Biochemist: The target is D,D-heptose 1,7-bisphosphate phosphatase from a Deltaproteobacteria bacterium: MKKAVFLDRDGTIVEEVEFLSKVKNMKLIEGSAEALSRLGEAGYLLIVVSNQSGVARGLFDDGAVERINVALAKELNAAGAKVEMFLWCPHHPDFSGGCGCRKPSPGMILAAARELNVDLSASWMVGDKLSDIEAGRSAGTHTALVRTGYGKSFESTMKKKGVIPDGVFDDIGKFTEALLGGAKEQ

The starting design is a 70-residue minibinder: MSAARVMIVLSFDRATPESELRAAARGILEAARRRGLDASVTVDYDDNLIHVTMRGPSERLRALIDILRR

Modelled complex:
Amino acid sequence: MKKAVFLDRDGTIVEEVEFLSKVKNMKLIEGSAEALSRLGEAGYLLIVVSNQSGVARGLFDDGAVERINVALAKELNAAGAKVEMFLWCPHHPDFSGGCGCRKPSPGMILAAARELNVDLSASWMVGDKLSDIEAGRSAGTHTALVRTGYGKSFESTMKKKGVIPDGVFDDIGKFTEALLGGAKEQ
Amino acid sequence: MSAARVMIVLSFDRATPESELRAAARGILEAARRRGLDASVTVDYDDNLIHVTMRGPSERLRALIDILRR
Repeated sequence: MKKAVFLDRDGTIVEEVEFLSKVKNMKLIEGSAEALSRLGEAGYLLIVVSNQSGVARGLFDDGAVERINVALAKELNAAGAKVEMFLWCPHHPDFSGGCGCRKPSPGMILAAARELNVDLSASWMVGDKLSDIEAGRSAGTHTALVRTGYGKSFESTMKKKGVIPDGVFDDIGKFTEALLGGAKEQ
Repeated sequence: MSAARVMIVLSFDRATPESELRAAARGILEAARRRGLDASVTVDYDDNLIHVTMRGPSERLRALIDILRR
């Protein structure tokens, strides 16, 4: 079985701009591409899992999400980071009704793990929101909160609620350093 | 009902000719159509990537994966 890092997109590896719909507005968070490249070199599959409620809200369509993910995959690949699979949930309970995929449901994580033969107990879910931490925990991954995007706000919320992720990091680069720091040699 | 969307990224050797990438993309689309999958394909000739996106129920994901393994 394979190990993976499941990644939220917005606020975790790309700058949070709320309802990102155009490639021209997509910007990698500094250090993300290098971090993801190092994770791949260490043998982790990279899998992006995102909630994209803008589709259900009528703000953009699945094609817009696809175009952004294509551009993201290209930019990451140029830096040596190969994302195996992107999954997104286009739903929202208030606009499209219920679904099995929207985080905090583990549905996207579980679907990817089944098809890619992922060992979830050896894997991580990394995100900037409570729903990311809950999705990972429910799927059986380790969980990491990053303080980019909404992470500082959700760190406070989780502390008040007694929700403890397996780690909290300033950004995906610091997560990567912590995960790999003791094992990496020149 | 879990109808997440999925995009899978296929990487090809940098020496792979553009004609081979086009043929692979065409073959993926044809196989998807034969199975009733709602798929789209984008080719990145600069980086030799093929992006395959599917819309539909999660049980159809296995059908897409089976196409791509060939």

How does it sit?

Structural biologist: Every structure and outcome here is computed, and none rests on a binding measurement. The binder's first strand pairs with a target strand: Arg5, Met7 and Val9 make backbone hydrogen bonds to the target's Trp88, Phe86 and Glu84. Its other strands face the target helix bearing Glu66, Val70 and Lys74, and its second helix meets the target's Glu115.

Biochemist: The binder's Ala3 grazes the target's Pro90, His91 and Cys101, and Ala4 rests on Cys101 and Met108. What's the verdict on A3T+A4V?

Structural biologist: Neutral. Predicted binding is unchanged. Val4 also reaches the target's Leu87, but that apparently adds little, and Thr3 stays peripheral. We keep the starting design.

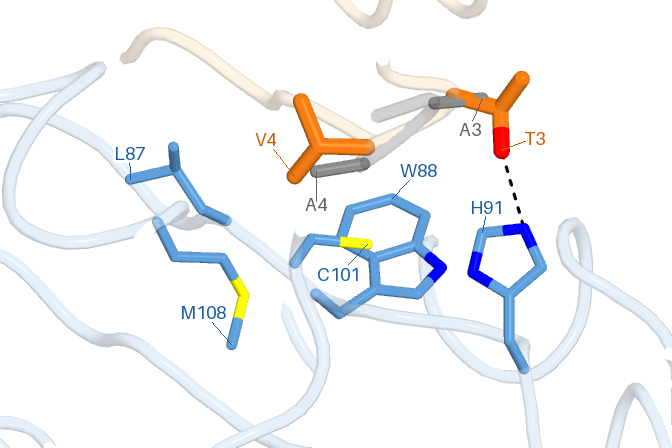
A3T+A4V near the target's Leu87, Cys101 and Met108, with old side chains gray, new ones orange and target residues blue. Only one of the repeated predictions is pictured each time, with dashes for its possible hydrogen bonds; the text counts only contacts that most of the models share.

Biochemist: The binder's Leu49 lies against the target's Asn77, and His51 against Val70. True or false: L49Q+H51F strengthens binding.

Structural biologist: True, predicted binding improves. Gln49 still meets Asn77, while Phe51 spans the target's Val70, Ala73 and Lys74. A hydrophobic ring plausibly suits that helix face, and an amide suits asparagine, though their contributions can't be separated. This becomes the working design.

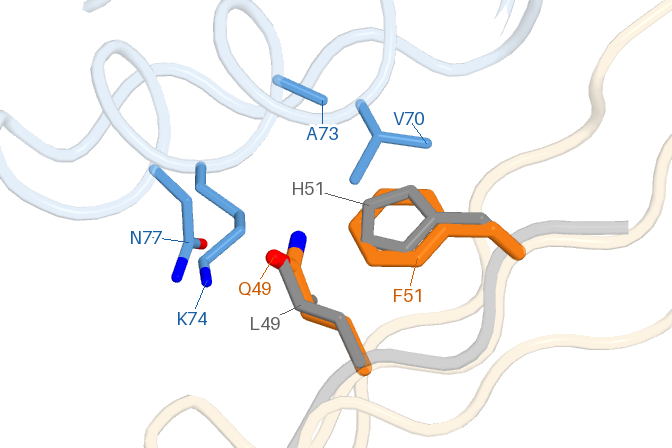
L49Q+H51F beside the target's Val70, Ala73, Lys74 and Asn77.

Biochemist: The binder's Asp44 forms a salt bridge with the target's Lys74, and Ala3 skims Pro90 and His91. Is binding preserved in the A3I+D44Q variant?

Structural biologist: Yes, essentially preserved in the prediction. Ile3 remains marginal. Gln44 hydrogen-bonds to the target's Glu66, and the binder's Asp46 takes over the bridge to Lys74, perhaps compensating. Neither substitution is kept.

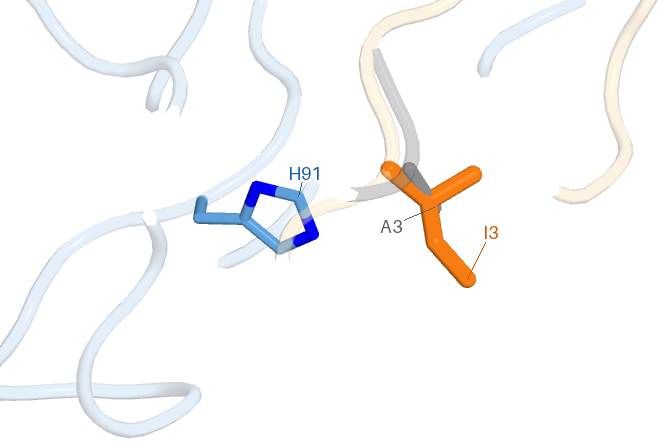
A3I near the target's His91.

Biochemist: The binder's Ser2 hydrogen-bonds to the backbone of the target's Gly100, and Ile65 leans on Glu115. Rate S2R+I65M: helps, hurts, or neutral?

Structural biologist: It's predicted to help. Arg2 lies along the target's His91, Ser96 and Cys99, bonding to the backbone of Ser96 and Gly100. Flexible Met65 adds contact with the target's Met85, and the binder's Arg69 gains a salt bridge to Glu115. Longer reach may help at either site. Both substitutions join the working design.

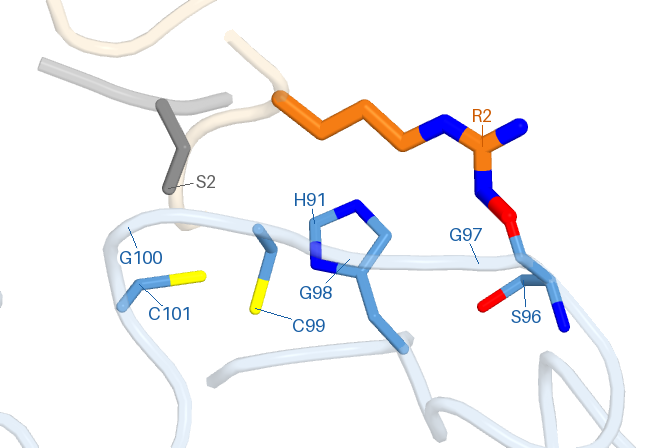
S2R beside the target's His91 and Ser96 through Cys101.

Biochemist: Arg2 has those loop contacts, and the binder's Ile8 sits on the target's Met85. How does R2E+I8V compare with the working design in affinity?

Structural biologist: Its computed affinity matches closely. Glu2 hydrogen-bonds to the target's His91 and touches Cys99, while Val8 only brushes Glu84 and Met85. The loop seems to accept either charge. We carry neither forward.

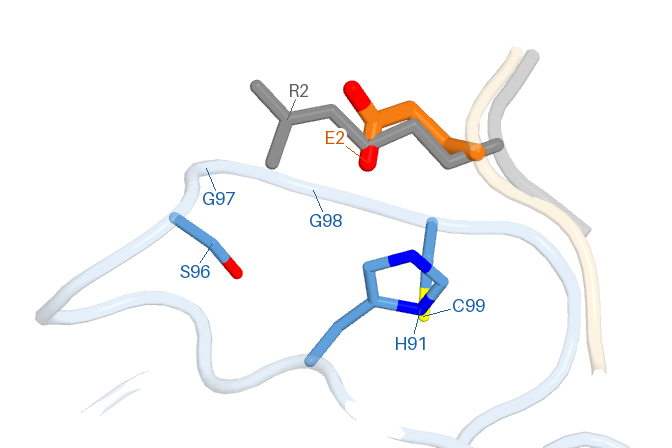
R2E near the target's His91 and Ser96 through Cys99.

Biochemist: The binder's Val6 covers the target's Met85 and Leu87, and Met65 touches Met85 and Glu115. Does V6M+M65V improve recognition?

Structural biologist: No, predicted recognition worsens. Met6 extends to Glu115, but Val65 no longer reaches Met85. The binder's Ile8 also loses Met85, and Leu61 loses Glu115. Shortening position 65, or crowding from position 6, may loosen this cluster. The working design stands.

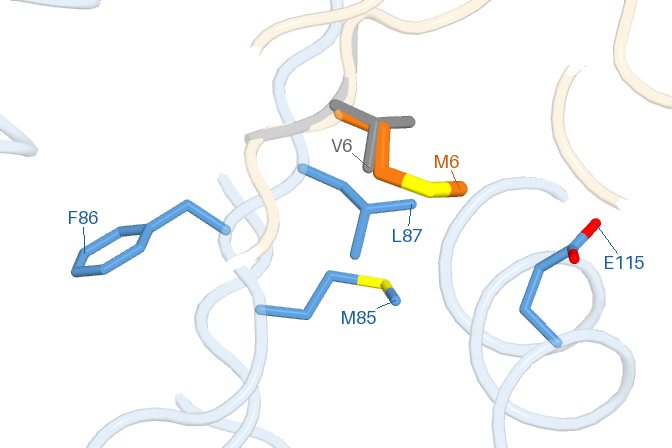
V6M among the target's Met85, Phe86, Leu87 and Glu115.

Biochemist: The binder's Thr42 hardly meets the target's Glu66, and Arg2 lines the loop around Ser96. What's the verdict on R2E+T42S?

Structural biologist: Neutral, with no predicted change. Ser42 has no lasting contact, and Glu2 now merely grazes the target's His91 and Cys101. That suggests Arg2's contacts are dispensable. The variant is set aside.

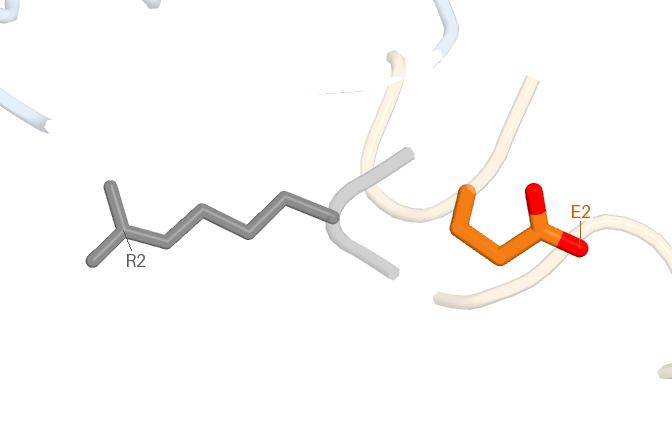
R2E, with the old binder laid onto the new pose and no target residue close enough to draw.

Biochemist: The binder's Met7 nestles against the target's Asn69, Val70 and Phe86, and Ile8 against Met85. True or false: M7L+I8V strengthens binding.

Structural biologist: False; modelled binding is essentially unchanged. Leu7 keeps those partners and the backbone bond to Phe86, so a similar hydrophobic residue seems to serve. Val8 again pulls back from Met85. We keep Met7 and Ile8.

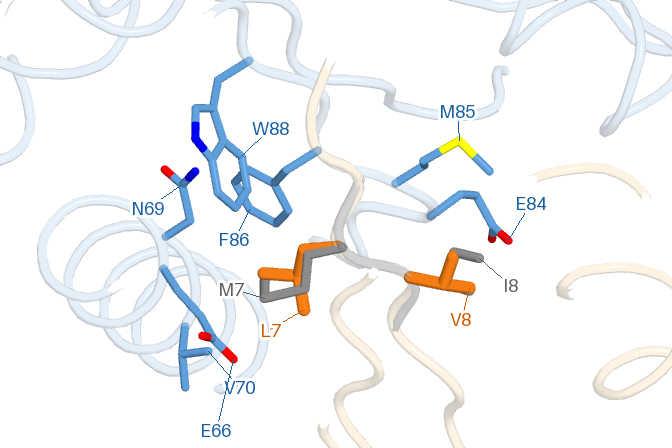
M7L+I8V near the target's Asn69, Val70, Met85 and Phe86.

Biochemist: The binder's Met1 touches the target's Gly100, and Met65 spans Met85 and Glu115. Is binding preserved with M1L+M65K?

Structural biologist: No, it's predicted to be reduced. Leu1 makes no stable contact. Lys65 bonds to the backbone of Glu115, but the binder's Arg69 loses its own bond there, and the packing on Met85 goes. A charged residue probably suits that nonpolar spot poorly, although Leu1 may contribute. Both methionines stay.

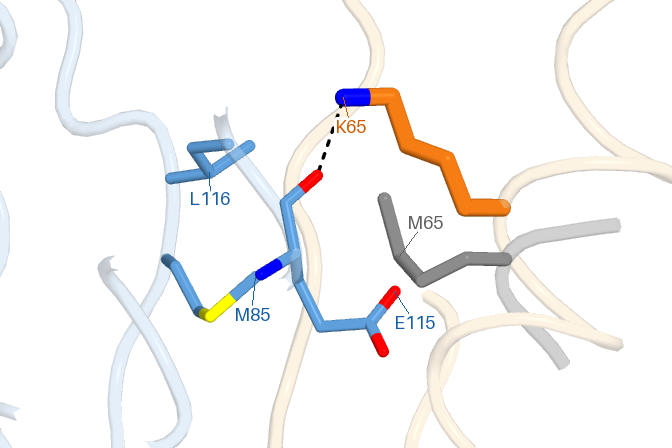
M65K near the target's Met85, Glu115 and Leu116.

Biochemist: The binder's Arg5 bridges to the target's Asp62 and lies over Trp88 and Pro90. The binder's Arg62 pairs with Glu115, close to the target's positive Arg114. Does R5P+R62E help, hurt, or do neither?

Structural biologist: Neither, by prediction. Both salt bridges vanish, and Glu62 faces a like charge in Glu115. Yet Pro5 retains the backbone bond to Trp88 and packs against Trp88 and Pro90, which may be enough. The working design keeps both arginines.

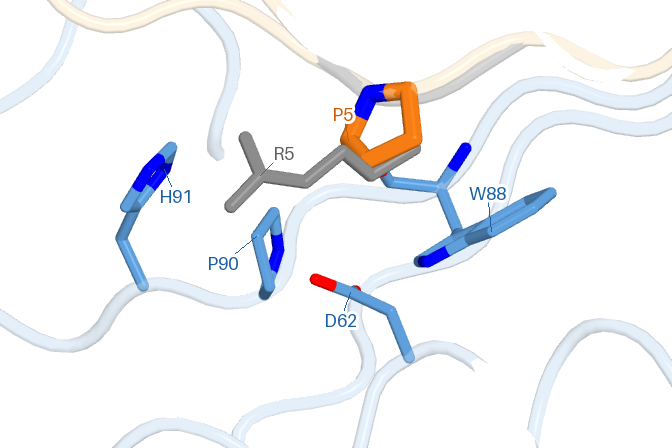
R5P near the target's Asp62, Trp88, Pro90 and His91.

Biochemist: The binder's Arg69 holds the target's Glu115 by a salt bridge and a bond to its backbone, while Ala3 skirts Pro90, His91 and Cys101. How does A3D+R69V compare in affinity?

Structural biologist: The predicted affinity is about level. Asp3 touches as lightly as alanine, and Val69 leaves the interface. Exposed ion pairs compete with water, which may explain the tolerance. Neither is adopted.

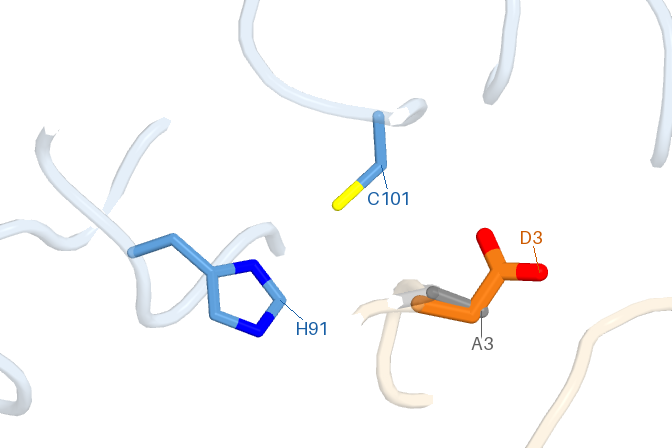
A3D near the target's His91 and Cys101.

Biochemist: The binder's Val9 bonds to the backbone of the target's Glu84 and packs against Phe86, and Arg69 holds Glu115. Does V9F+R69K improve recognition?

Structural biologist: No, computed recognition worsens. Phe9 lies against the target's Ala73 and Lys82, losing both of valine's interactions, and Lys69 lets go of Glu115. Since losing Arg69 was tolerated before, I suspect the bulky ring disrupts the strand pairing. We retain Val9 and Arg69.

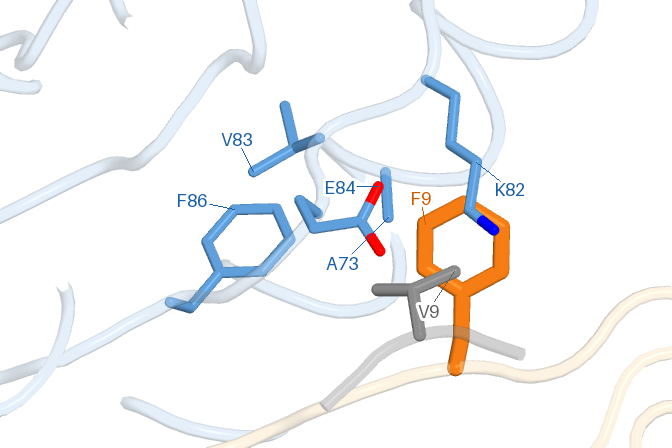
V9F among the target's Ala73, Lys82, Glu84 and Phe86.

Biochemist: The binder's Ile8 rests on the target's Met85, and Asp44 on Lys74. What's the verdict on I8T+D44E?

Structural biologist: Neutral. Expected binding holds steady. Thr8 only skims the target's Glu84 and Met85, and Glu44 skims Val70. Neither original contact looks essential, and the working design is unchanged.

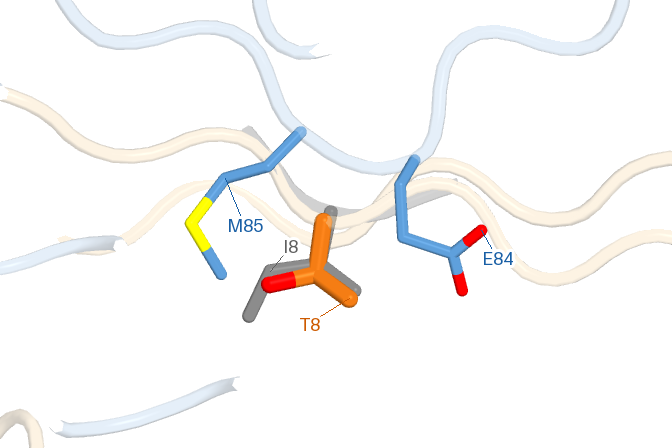
I8T beside the target's Glu84 and Met85.

Biochemist: Ser58, in the binder's second helix, has no consistent partner, while Ile8 contacts the target's Met85. True or false: I8V+S58Q strengthens binding.

Structural biologist: True, modelled binding improves. Gln58 reaches the target's Ala111, and Val8 just brushes Glu84 and Met85. I8V appeared in two neutral variants, so glutamine's extra length is the likelier cause, but it is never tested alone. Both enter the working design.

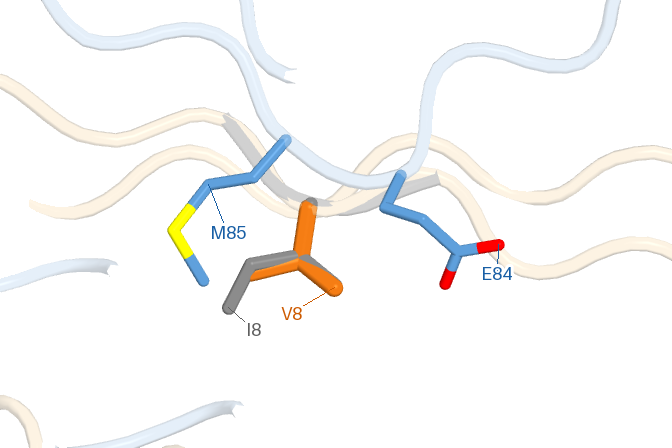
I8V beside the target's Glu84 and Met85.

Biochemist: The binder's Ser11 grazes the target's Lys82, and Ala31, in the first helix, is off the interface. Is binding preserved with S11T+A31G?

Structural biologist: Yes, essentially preserved in the model. Thr11 lightly touches the target's Asn77 and Lys82, and Gly31 has no partner. Both sites seem too peripheral to matter much, and neither substitution is kept.

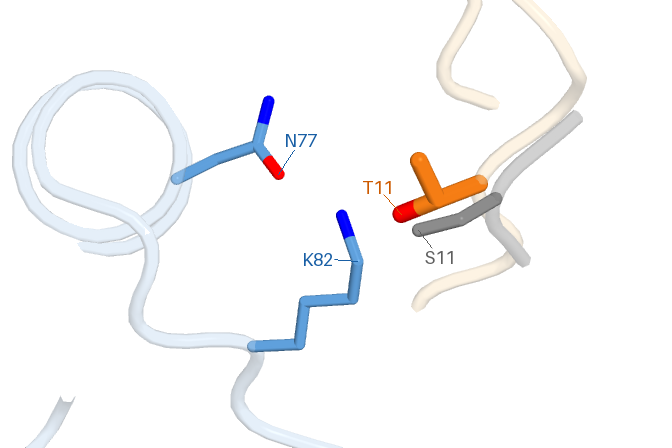
S11T near the target's Asn77 and Lys82.

Biochemist: The binder's Arg5 engages the target's Asp62, Trp88 and Pro90, and the binder's Arg62 engages Glu115. Rate R5S+R62N: helps, hurts, or neutral?

Structural biologist: It's predicted to hurt. Ser5 keeps Trp88 and hydrogen-bonds to Asp62 but loses Pro90. Asn62 scarcely reaches Glu115, and the binder's Gln58 leaves Ala111. R5P+R62E also removed both salt bridges without a predicted penalty, so lost packing seems a better explanation than lost charge. The arginines stay.

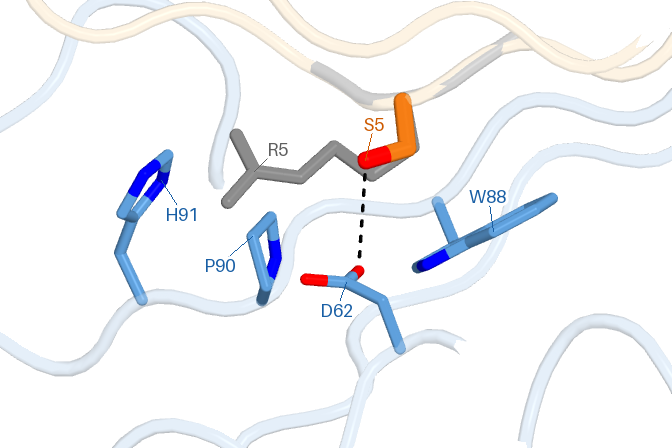
R5S near the target's Asp62, Trp88, Pro90 and His91.

Biochemist: The binder's Ser40 glances off the target's Glu66, and Asp44 bridges to Lys74. How does S40Q+D44S compare in affinity?

Structural biologist: It's predicted to match the working design closely. Neither new residue holds a contact, but the binder's Thr42 bonds to Glu66 and Asp46 touches Lys74, perhaps filling in. Gln58 loses the target's Ala111 here too, so that contact alone doesn't explain the earlier gain. We keep neither substitution.

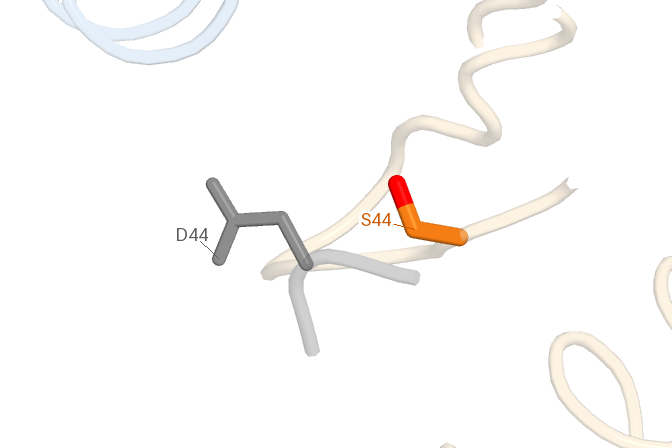
D44S, with the old binder laid onto the new pose and no target residue close enough to draw.

Biochemist: Which design comes out best overall?

Structural biologist: The one carrying S2R+I8V+L49Q+H51F+S58Q+I65M, predicted to bind far better than the start, with a confidently modelled interface: MRAARVMVVLSFDRATPESELRAAARGILEAARRRGLDASVTVDYDDNQIFVTMRGPQERLRALMDILRR

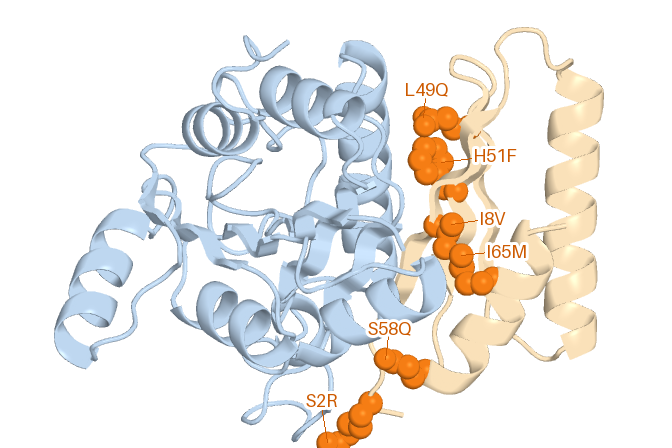
The final complex, with the target pale blue, the binder pale orange and side chains that differ from the start as orange spheres.

Biochemist: So what does this target want from a binder?

Structural biologist: The predictions favor a strand paired through binder positions 5, 7 and 9 with the target's Trp88, Phe86 and Glu84. That goes with compact valines at 6 and 9, methionine or leucine at 7, and a residue at 5 that covers the target's Pro90. Around it, they favor binder Phe51 on the target's Val70, Ala73 and Lys74, Met65 on Met85, and glutamines at 49 and 58, with Thr53 and Leu61 left against Glu66 and Glu115. Binder positions 2, 3, 8 and 44 are permissive, and individual salt bridges seem replaceable.

They disfavor extra bulk at binder position 6 or 9, valine or lysine at 65, and small polar residues at 5 and 62 together. All substitutions came in pairs, so these single-position preferences remain inferences.